Researcher: The target is ribosomal protein L14 from Oomycota: MIQIQTKLKVNDNSGIKIGQCLKIYKKKVGKIGDTILISAKKLRLNQKKKIKIVKGDLFKALIIHTTYQKKSTIGNIIKFDKNCIIILNNQNKPLGTRIFGPITSEFRKQKNFKILSLASNIL

The starting binder is a nanobody: QLQLVESGGGLVQAGGSMRLSCAASGFTDINGMGWHRQAPGKQRELVAKIQYGIPVYDDSVKGRFTISRDNTKNTVYLQMNSLKVEDTAVYYCAAVVLLPDRYNDYWGQGTQVTVSS

The predicted pose of the binder on its target:
Amino acid sequence: MIQIQTKLKVNDNSGIKIGQCLKIYKKKVGKIGDTILISAKKLRLNQKKKIKIVKGDLFKALIIHTTYQKKSTIGNIIKFDKNCIIILNNQNKPLGTRIFGPITSEFRKQKNFKILSLASNIL
Amino acid sequence: QLQLVESGGGLVQAGGSMRLSCAASGFTDINGMGWHRQAPGKQRELVAKIQYGIPVYDDSVKGRFTISRDNTKNTVYLQMNSLKVEDTAVYYCAAVVLLPDRYNDYWGQGTQVTVSS
């Protein structure tokens, strides 16, 4: 479960490596599929973007992995090594163009077709 | 088209107050807004910014300046109290815009603030 001040790995090509949870919208704890507000704590090296992201900047993010055990749609137990997010824009769409690693079936249930299209695999 | 227009600068005596405004027009997806300043011979530095209703201040202005934003007008304000001579600078409005696969900052033309002793 994700709480305020939890550090999270960013699994996209947005330019942010690590974020810290500042706010969880409408909840006390964050789960896969929830939107949170993060502060950029570590940036990726060798950013190729036209503009530079600054440490401490705030972004919306979507939780894609947690260390909490979750049963997949087909009944397998899923547990990730780290709590992971991707960065969103103000319309709650991905800011990056790729998601590194797999996602869970939660995003199919939410009909989040953009996330599904960017992911390499669905568990 | 895409514009940031600052207003409110000018001359004020030390210890005085001043309020800067910056209106953004033509933007559809502003992540945050803020103010930077550049004194003669110095690099441009952050003064204050506000993102998602959360303000951040440079230590040199903390407790004296207050940033606020009116989202219905896409306007950011900087209330500057207890002004000092070292606050003299050109103040620039900045906006950070999130677009699909890119992240841009935009700048106003600047407004001069001069604090006399």
């Amino acid at each position: 479960m994700i709480q305020i001040q939890t550090k999270l790995k960013v699994n996209d090509n947005s330019g942010i490596k690590i974020g810290q949870c500042l706010k969880i919208y409408k909840k006390k704890v964050g789960k896969i599929g929830d939107t949170i507000l993060i502060s950029a704590k570590k940036l990726r090296l060798n950013q190729k973007k036209k503009i530079k992201i600054v440490k401490g900047d705030l972004f919306k993010a979507l939780i894609i992995h947690t260390t909490y055990q979750k049963k997949s749609t087909i009944g397998n137990i899923i547990k990730f090594d780290k709590n992971c997010i991707i960065i969103l824009n103000n319309q709650n769409k991905p800011l990056g163009t790729r998601i590194f690693g797999p996602i869970t079936s939660e995003f199919r249930k939410q009909k989040n077709f953009k996330i599904l299209s960017l992911a390499s695999n669905i568990l | 088209q895409l514009q940031l227009v600052e207003s409110g600068g000018g001359l004020v005596q030390a210890g005085g107050s001043m309020r800067l405004s910056c209106a953004a027009s033509g933007f559809t997806d502003i992540n945050g807004m803020g103010w930077h300043r550049q004194a003669p011979g110095k690099q441009r530095e952050l003064v204050a910014k506000i993102q998602y209703g959360i303000p951040v201040y440079d230590d040199s202005v903390k407790g004296r300046f207050t940033i606020s934003r009116d989202n219905t007008k896409n306007t950011v304000y900087l209330q500057m109290n207890s002004l000092k001579v070292e606050d003299t600078a050109v103040y620039y409005c900045a906006a950070v815009v999130l677009l699909p696969d890119r992240y841009n900052d935009y700048w106003g033309q600047g407004t001069q603030v001069t604090v006399s002793s």

Where do they meet?

Modeller: At target strands carrying L37, D57, L58, F59 and K60, and loops carrying I53, N90 and L95. Numbering is sequential along each chain, not an antibody scheme. All structures, gains, losses and neutral effects here are computed estimates, not measurements.

Researcher: With the start as the baseline, binder Q51 lies against target L58 and hydrogen-bonds to its backbone. What's the likely effect of Q51M?

Modeller: Likely no real change in predicted binding. Methionine loses the bond but rests against target D57 and L58, which may compensate. Q51 stays.

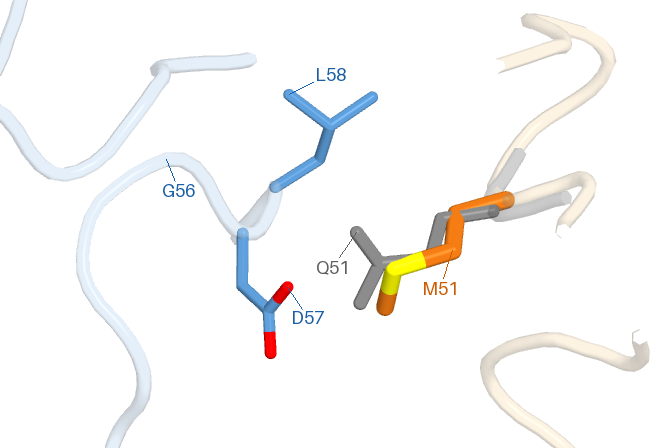
Q51M beside target G56, D57 and L58, with the old side chain gray, the new one orange and target residues blue. Each close-up shows one of several predicted models, with close polar atoms joined by dashes; some don't hold up in repeat predictions, and the text doesn't count them.

Researcher: Binder Y52 touches target L37, L58 and K60 and hydrogen-bonds to N90. Binder L98 touches target F59, N89 and L95, while binder D105 has no lasting contact. Is binding preserved with Y52R, L98N and D105E?

Modeller: No, predicted binding is reduced, and the binder's placement is uncertain. Making two packing residues more polar may be responsible, but this step cannot separate the changes.

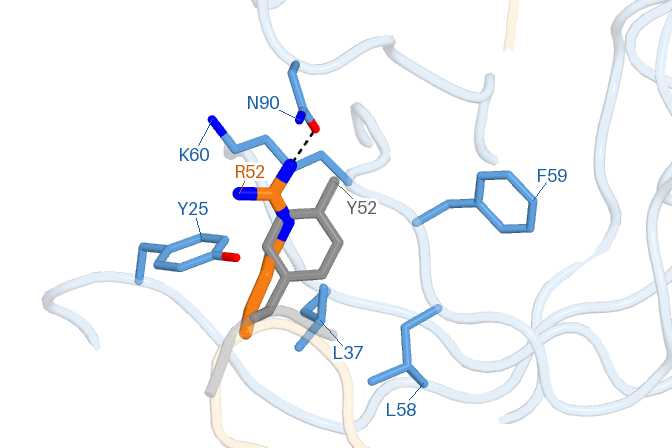
Y52R with target Y25, L37, L58, F59, K60 and N90.

Researcher: Binder N31, like Q51, hydrogen-bonds to the target's L58 backbone. Characterise N31D and Q51H together with D105I.

Modeller: Unfavourable: modelled binding suffers, with no reliable arrangement. Disturbing both bonds to that backbone is one possible cause.

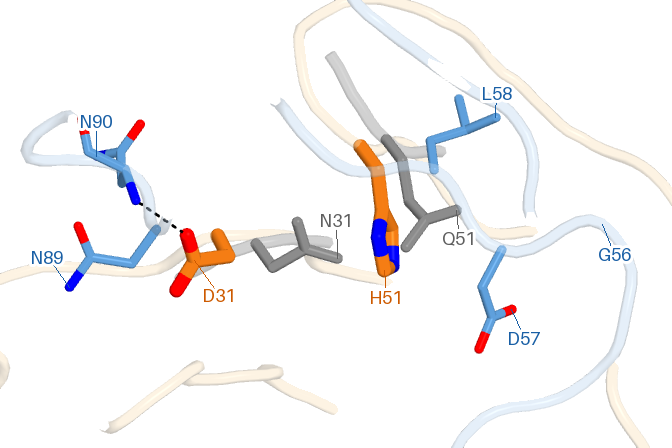
N31D and Q51H with target G56, D57, L58, N89 and N90.

Researcher: If N31Y, at that same backbone contact, were the only change, would binding remain the same?

Modeller: Yes, it is predicted to stay about level. Tyrosine keeps the bond and adds packing against target L58 and F59, so a ring seems to fit without clear benefit. N31 stays.

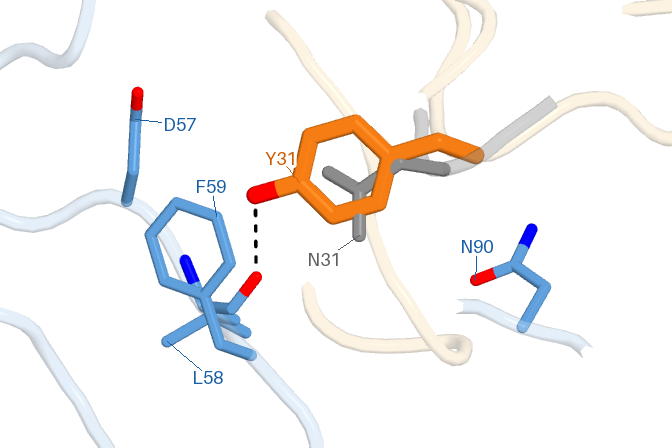
N31Y with target D57, L58, F59 and N90.

Researcher: Binder I30 hydrogen-bonds through its backbone to target N90. What's the likely effect of I30Q?

Modeller: A predicted loss, with no dependable placement. A backbone bond doesn't explain why the side chain matters.

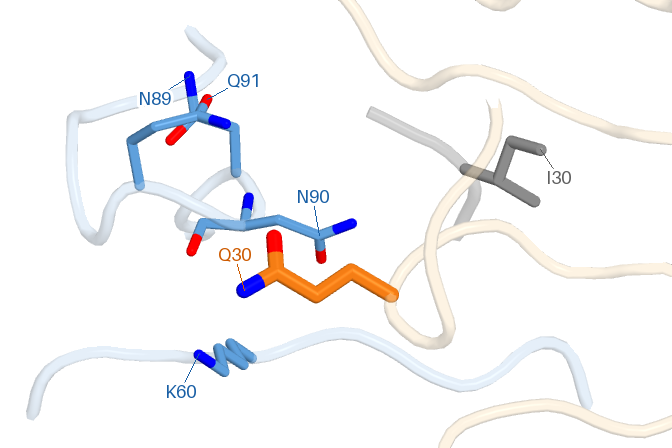
I30Q, overlaid on the baseline pose, with target K60, N89, N90 and Q91.

Researcher: Binder P100 only grazes target L95. Is binding preserved with P100M?

Modeller: No, computed binding falls, and the geometry is unsettled. Proline restricts the backbone, so it may be shaping the CDR3 loop.

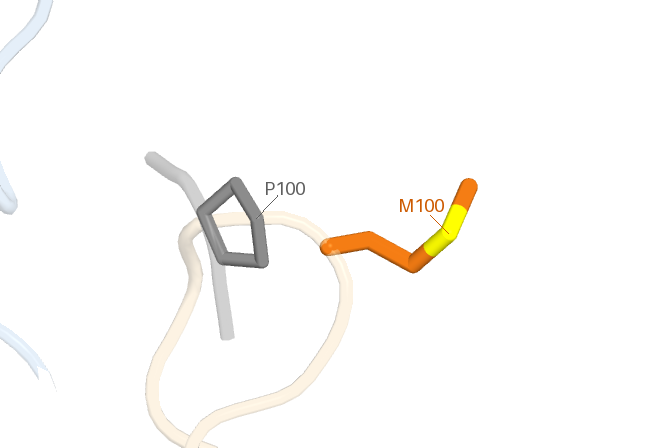
P100M, with no target residue near enough to draw.

Researcher: Characterise Y52R alone, replacing the ring that lies against target L37, L58 and K60.

Modeller: Unfavourable: predicted binding suffers, and the new contacts are unclear. Arginine probably covers the leucines poorly and brings positive charge near target K60.

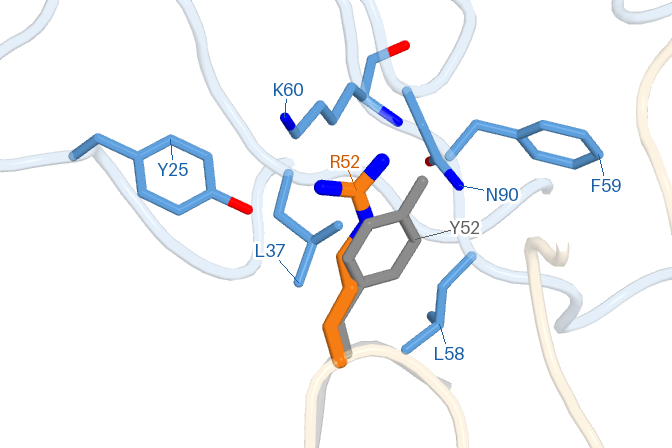
Y52R, overlaid on the baseline pose, with target L37, L58, K60 and N90.

Researcher: If Y52I were the only change at that patch, would binding remain the same?

Modeller: No, it is expected to decrease, with no convincing fit. Hydrophobicity seems insufficient: isoleucine lacks both the flat ring and a hydroxyl for target N90.

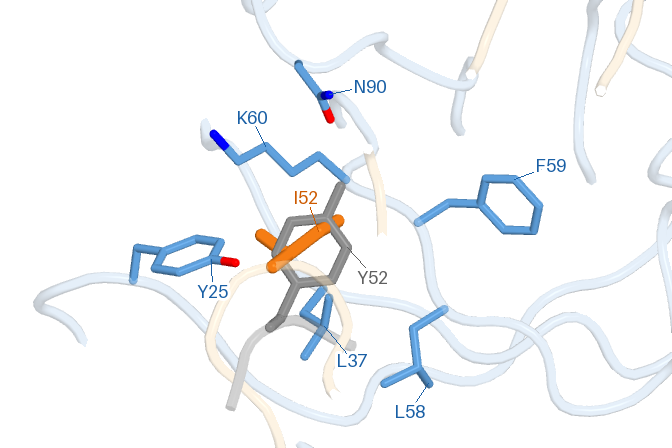
Y52I with target L37, L58, K60 and N90.

Researcher: Binder L98 sits against target F59, N89 and L95. What's the likely effect of L98Y?

Modeller: A large predicted gain, making this the baseline. Y98 contacts target I53, F59 and L95 and hydrogen-bonds to D57, while binder N104 now meets target K52. Tyrosine plausibly suits a hydrophobic patch with a polar rim.

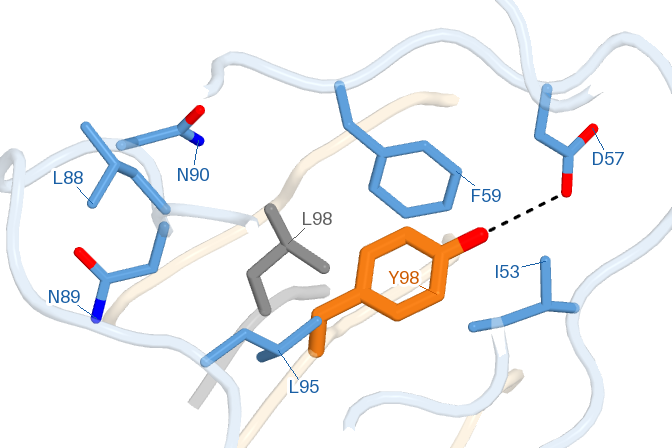
L98Y with target I53, D57, F59, N89 and L95.

Researcher: Binder D29, in CDR1, touches and hydrogen-bonds to target N90. Is binding preserved with D29Q?

Modeller: No, modelled binding drops sharply, leaving the placement in doubt. Glutamine's extra length or missing charge may spoil that contact.

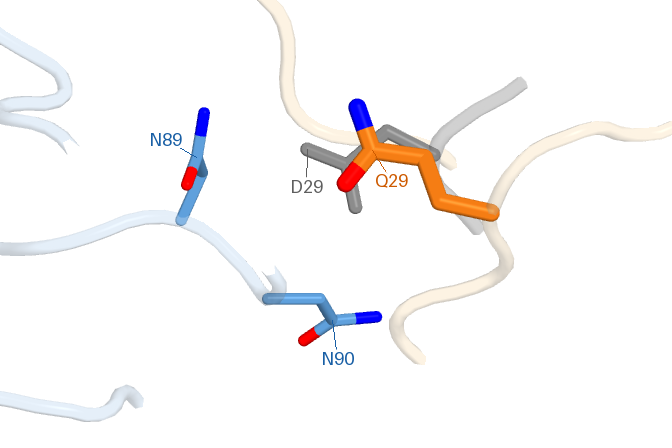
D29Q with target N89 and N90.

Researcher: Characterise D29N, at the same contact with target N90.

Modeller: Unfavourable: predicted binding suffers. N29 only brushes target N89, N90 and Q91, and binder N31 loses its bond to target L58. Asparagine is about aspartate's size, so charge appears to matter, with glutamine's length perhaps an added cost.

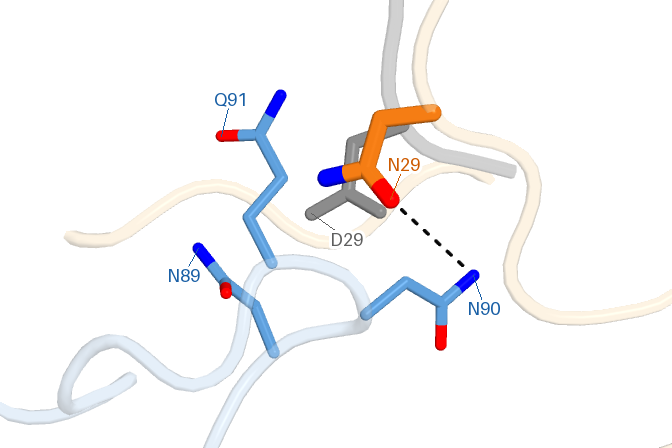
D29N with target N89, N90 and Q91.

Researcher: In this baseline, binder Y52 touches target F59 as well as its earlier partners. With only Y52L, would binding remain the same?

Modeller: No, a large decrease is predicted, without a trustworthy arrangement. As with arginine and isoleucine, losing tyrosine's ring and hydroxyl is the likely reason.

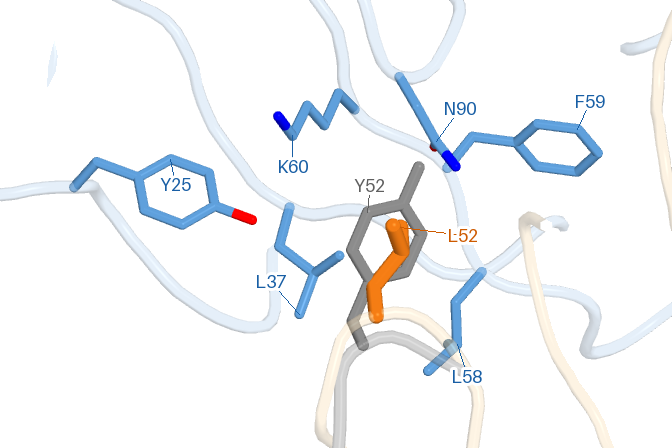
Y52L with target L37, L58, F59, K60 and N90.

Researcher: Binder N31 bonds to target L58, binder Y98 covers the patch around target F59, and binder R102 touches target K50. What's the likely effect of N31Q, Y98T and R102Y?

Modeller: A large computed loss, with the contacts unresolved. Threonine may be too small for the patch, though any of the changes could contribute.

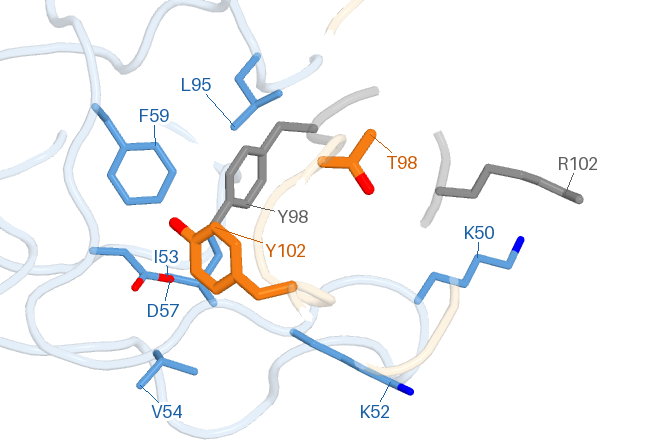
Y98T and R102Y, overlaid on the baseline pose, with target K50, I53, D57, F59 and L95.

Researcher: Binder I30 still bonds through its backbone to target N90. Is binding preserved with I30Y?

Modeller: No, predicted binding is reduced. That bond survives and binder D29 gains contact with target Q91, but binder N31 loses its bond to target L58, and binder N104 leaves target K52. The bulkier residue may shift how the binder sits.

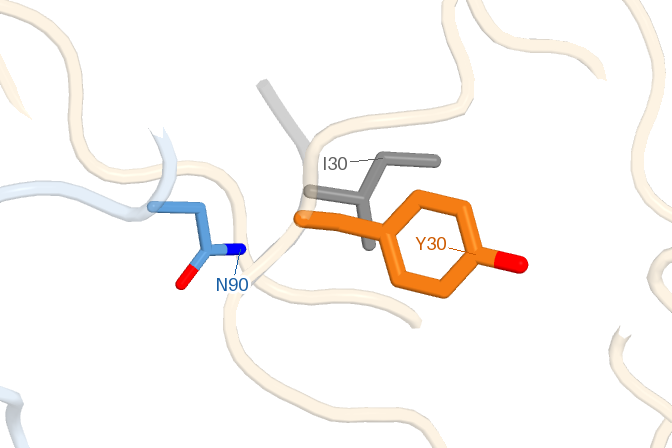
I30Y with target N90.

Researcher: Binder D29, N31 and N104 meet target N90, L58 and K52, respectively. Characterise D29T, N31I and N104E together.

Modeller: Strongly unfavourable for modelled binding, with no settled placement. Losing the aspartate fits the earlier results at binder position 29, but its share isn't isolated.

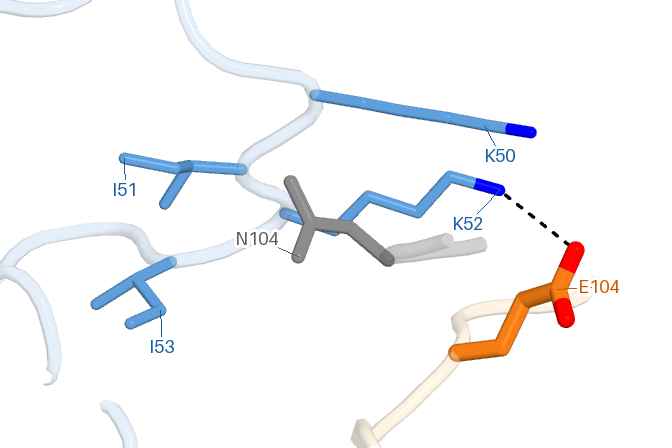
N104E with target K50, I51, K52 and I53.

Researcher: Binder Y98 touches target I53, F59 and L95 and bonds to D57. If Y98R were the only change, would binding remain the same?

Modeller: No, it is predicted to fall steeply, and no clear fit emerges. Arginine could in principle pair with target D57, but probably cannot replace the ring's hydrophobic packing.

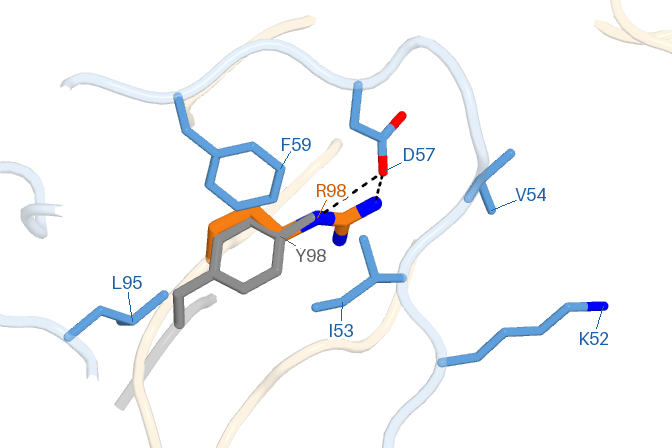
Y98R with target I53, D57, F59 and L95.

Researcher: Binder Y103 pairs backbone to backbone with target K50, while binder N31 and Y98 bond to target L58 and D57. What's the likely effect of N31Q, Y98F and Y103E?

Modeller: A large predicted loss, with uncertain geometry. Removing one tyrosine's hydroxyl and swapping the other for an acid could both hurt, so phenylalanine alone can't be judged.

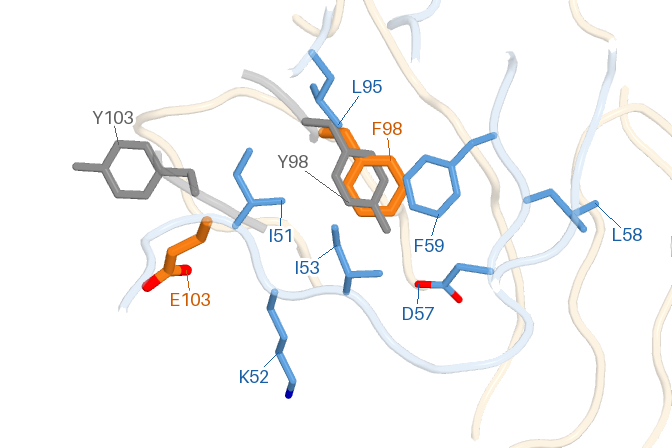
Y98F and Y103E with target I51, I53, D57, F59 and L95.

Researcher: Binder V56, in CDR2, has no consistent target contact. Is binding preserved with V56R?

Modeller: Preserved and improved, by prediction, so R56 joins the baseline. It hydrogen-bonds to the backbone of target G56, probably spanning a gap that short, nonpolar valine cannot.

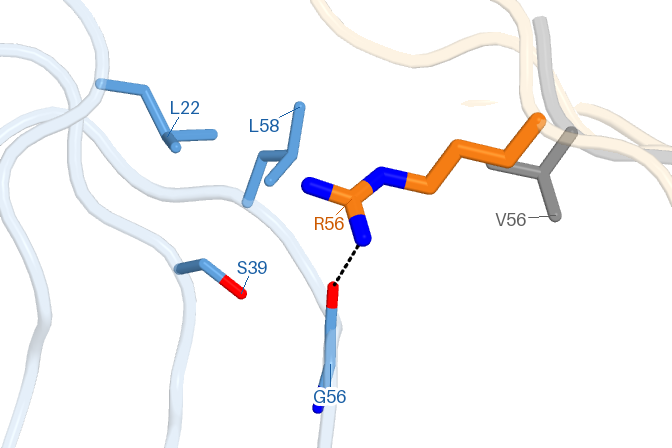
V56R with target L22, S39, G56 and L58.

Researcher: Binder Q51 touches target D57 and L58, bonding to the latter's backbone. Binder V96 has no regular partner, and binder D105 skims target K52. Characterise Q51M, V96S and D105T together.

Modeller: Favourable: predicted binding improves, and all three are kept. M51 retains the packing without the bond, while S96 and T105 lightly touch target D57 and V54, respectively. Binder Y98 gains a hydrogen bond to the target's L88 backbone, and binder Y103 gains one to target D57.

Against that, binder I30 loses its bond to target N90, binder Y103 stops packing against target K52, and binder R102 nears the like charge of target K50. The benefit may come from CDR3 resettling. Q51M alone was neutral on the starting design, and no single change can take the credit.

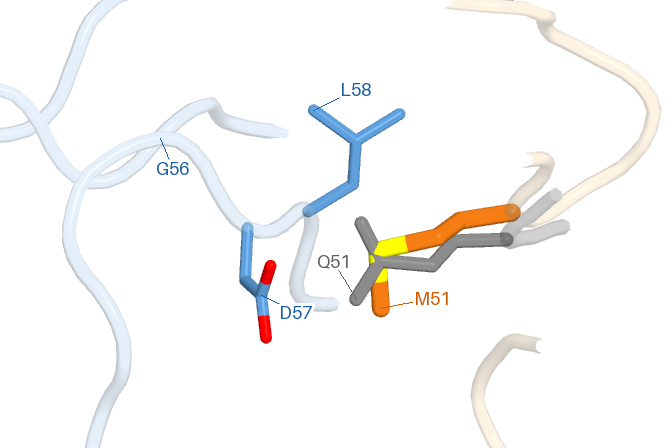
Q51M with target G56, D57 and L58.

Researcher: Which design ranks best overall?

Modeller: The one carrying Q51M, V56R, V96S, L98Y and D105T, which ranks far above the start and has a confidently predicted interface: QLQLVESGGGLVQAGGSMRLSCAASGFTDINGMGWHRQAPGKQRELVAKIMYGIPRYDDSVKGRFTISRDNTKNTVYLQMNSLKVEDTAVYYCAASVYLPDRYNTYWGQGTQVTVSS

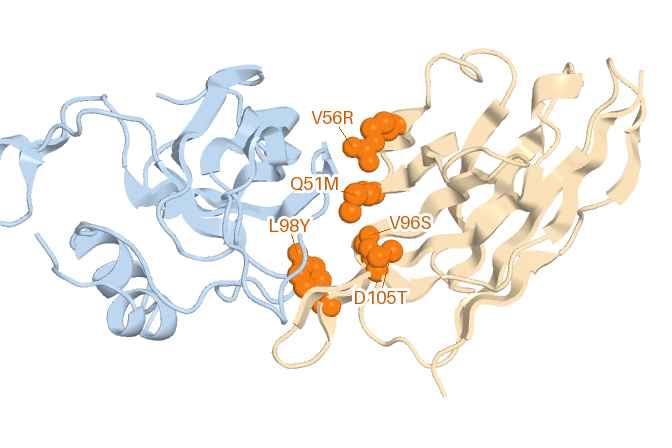
The whole final complex, target pale blue and binder pale orange, with side chains that differ from the start as orange spheres.

Researcher: What does this target want from a binder?

Modeller: The predictions favour tyrosines that both pack and hydrogen-bond. In the final design, binder Y52 covers target L37, L58 and K60 and bonds to N90. Binder Y98 lies against target N89, N90 and L95 and bonds to the L88 backbone. Binder Y103, never changed alone, covers target I53 and F59 and bonds to D57.

Around these, they favour a short acid at binder position 29 for target N90 and Q91, and asparagine or tyrosine at binder 31 for the target's L58 backbone. Positive side chains suit target D57, which forms salt bridges with binder K49 and R56. Binder position 51 accepts glutamine or methionine against target L58.

On the binder, the predictions argue against aliphatic residues or arginine at 52, arginine at 98, and neutral amides at 29. They also favour keeping I30 and P100, whose sparse contacts understate their apparent importance.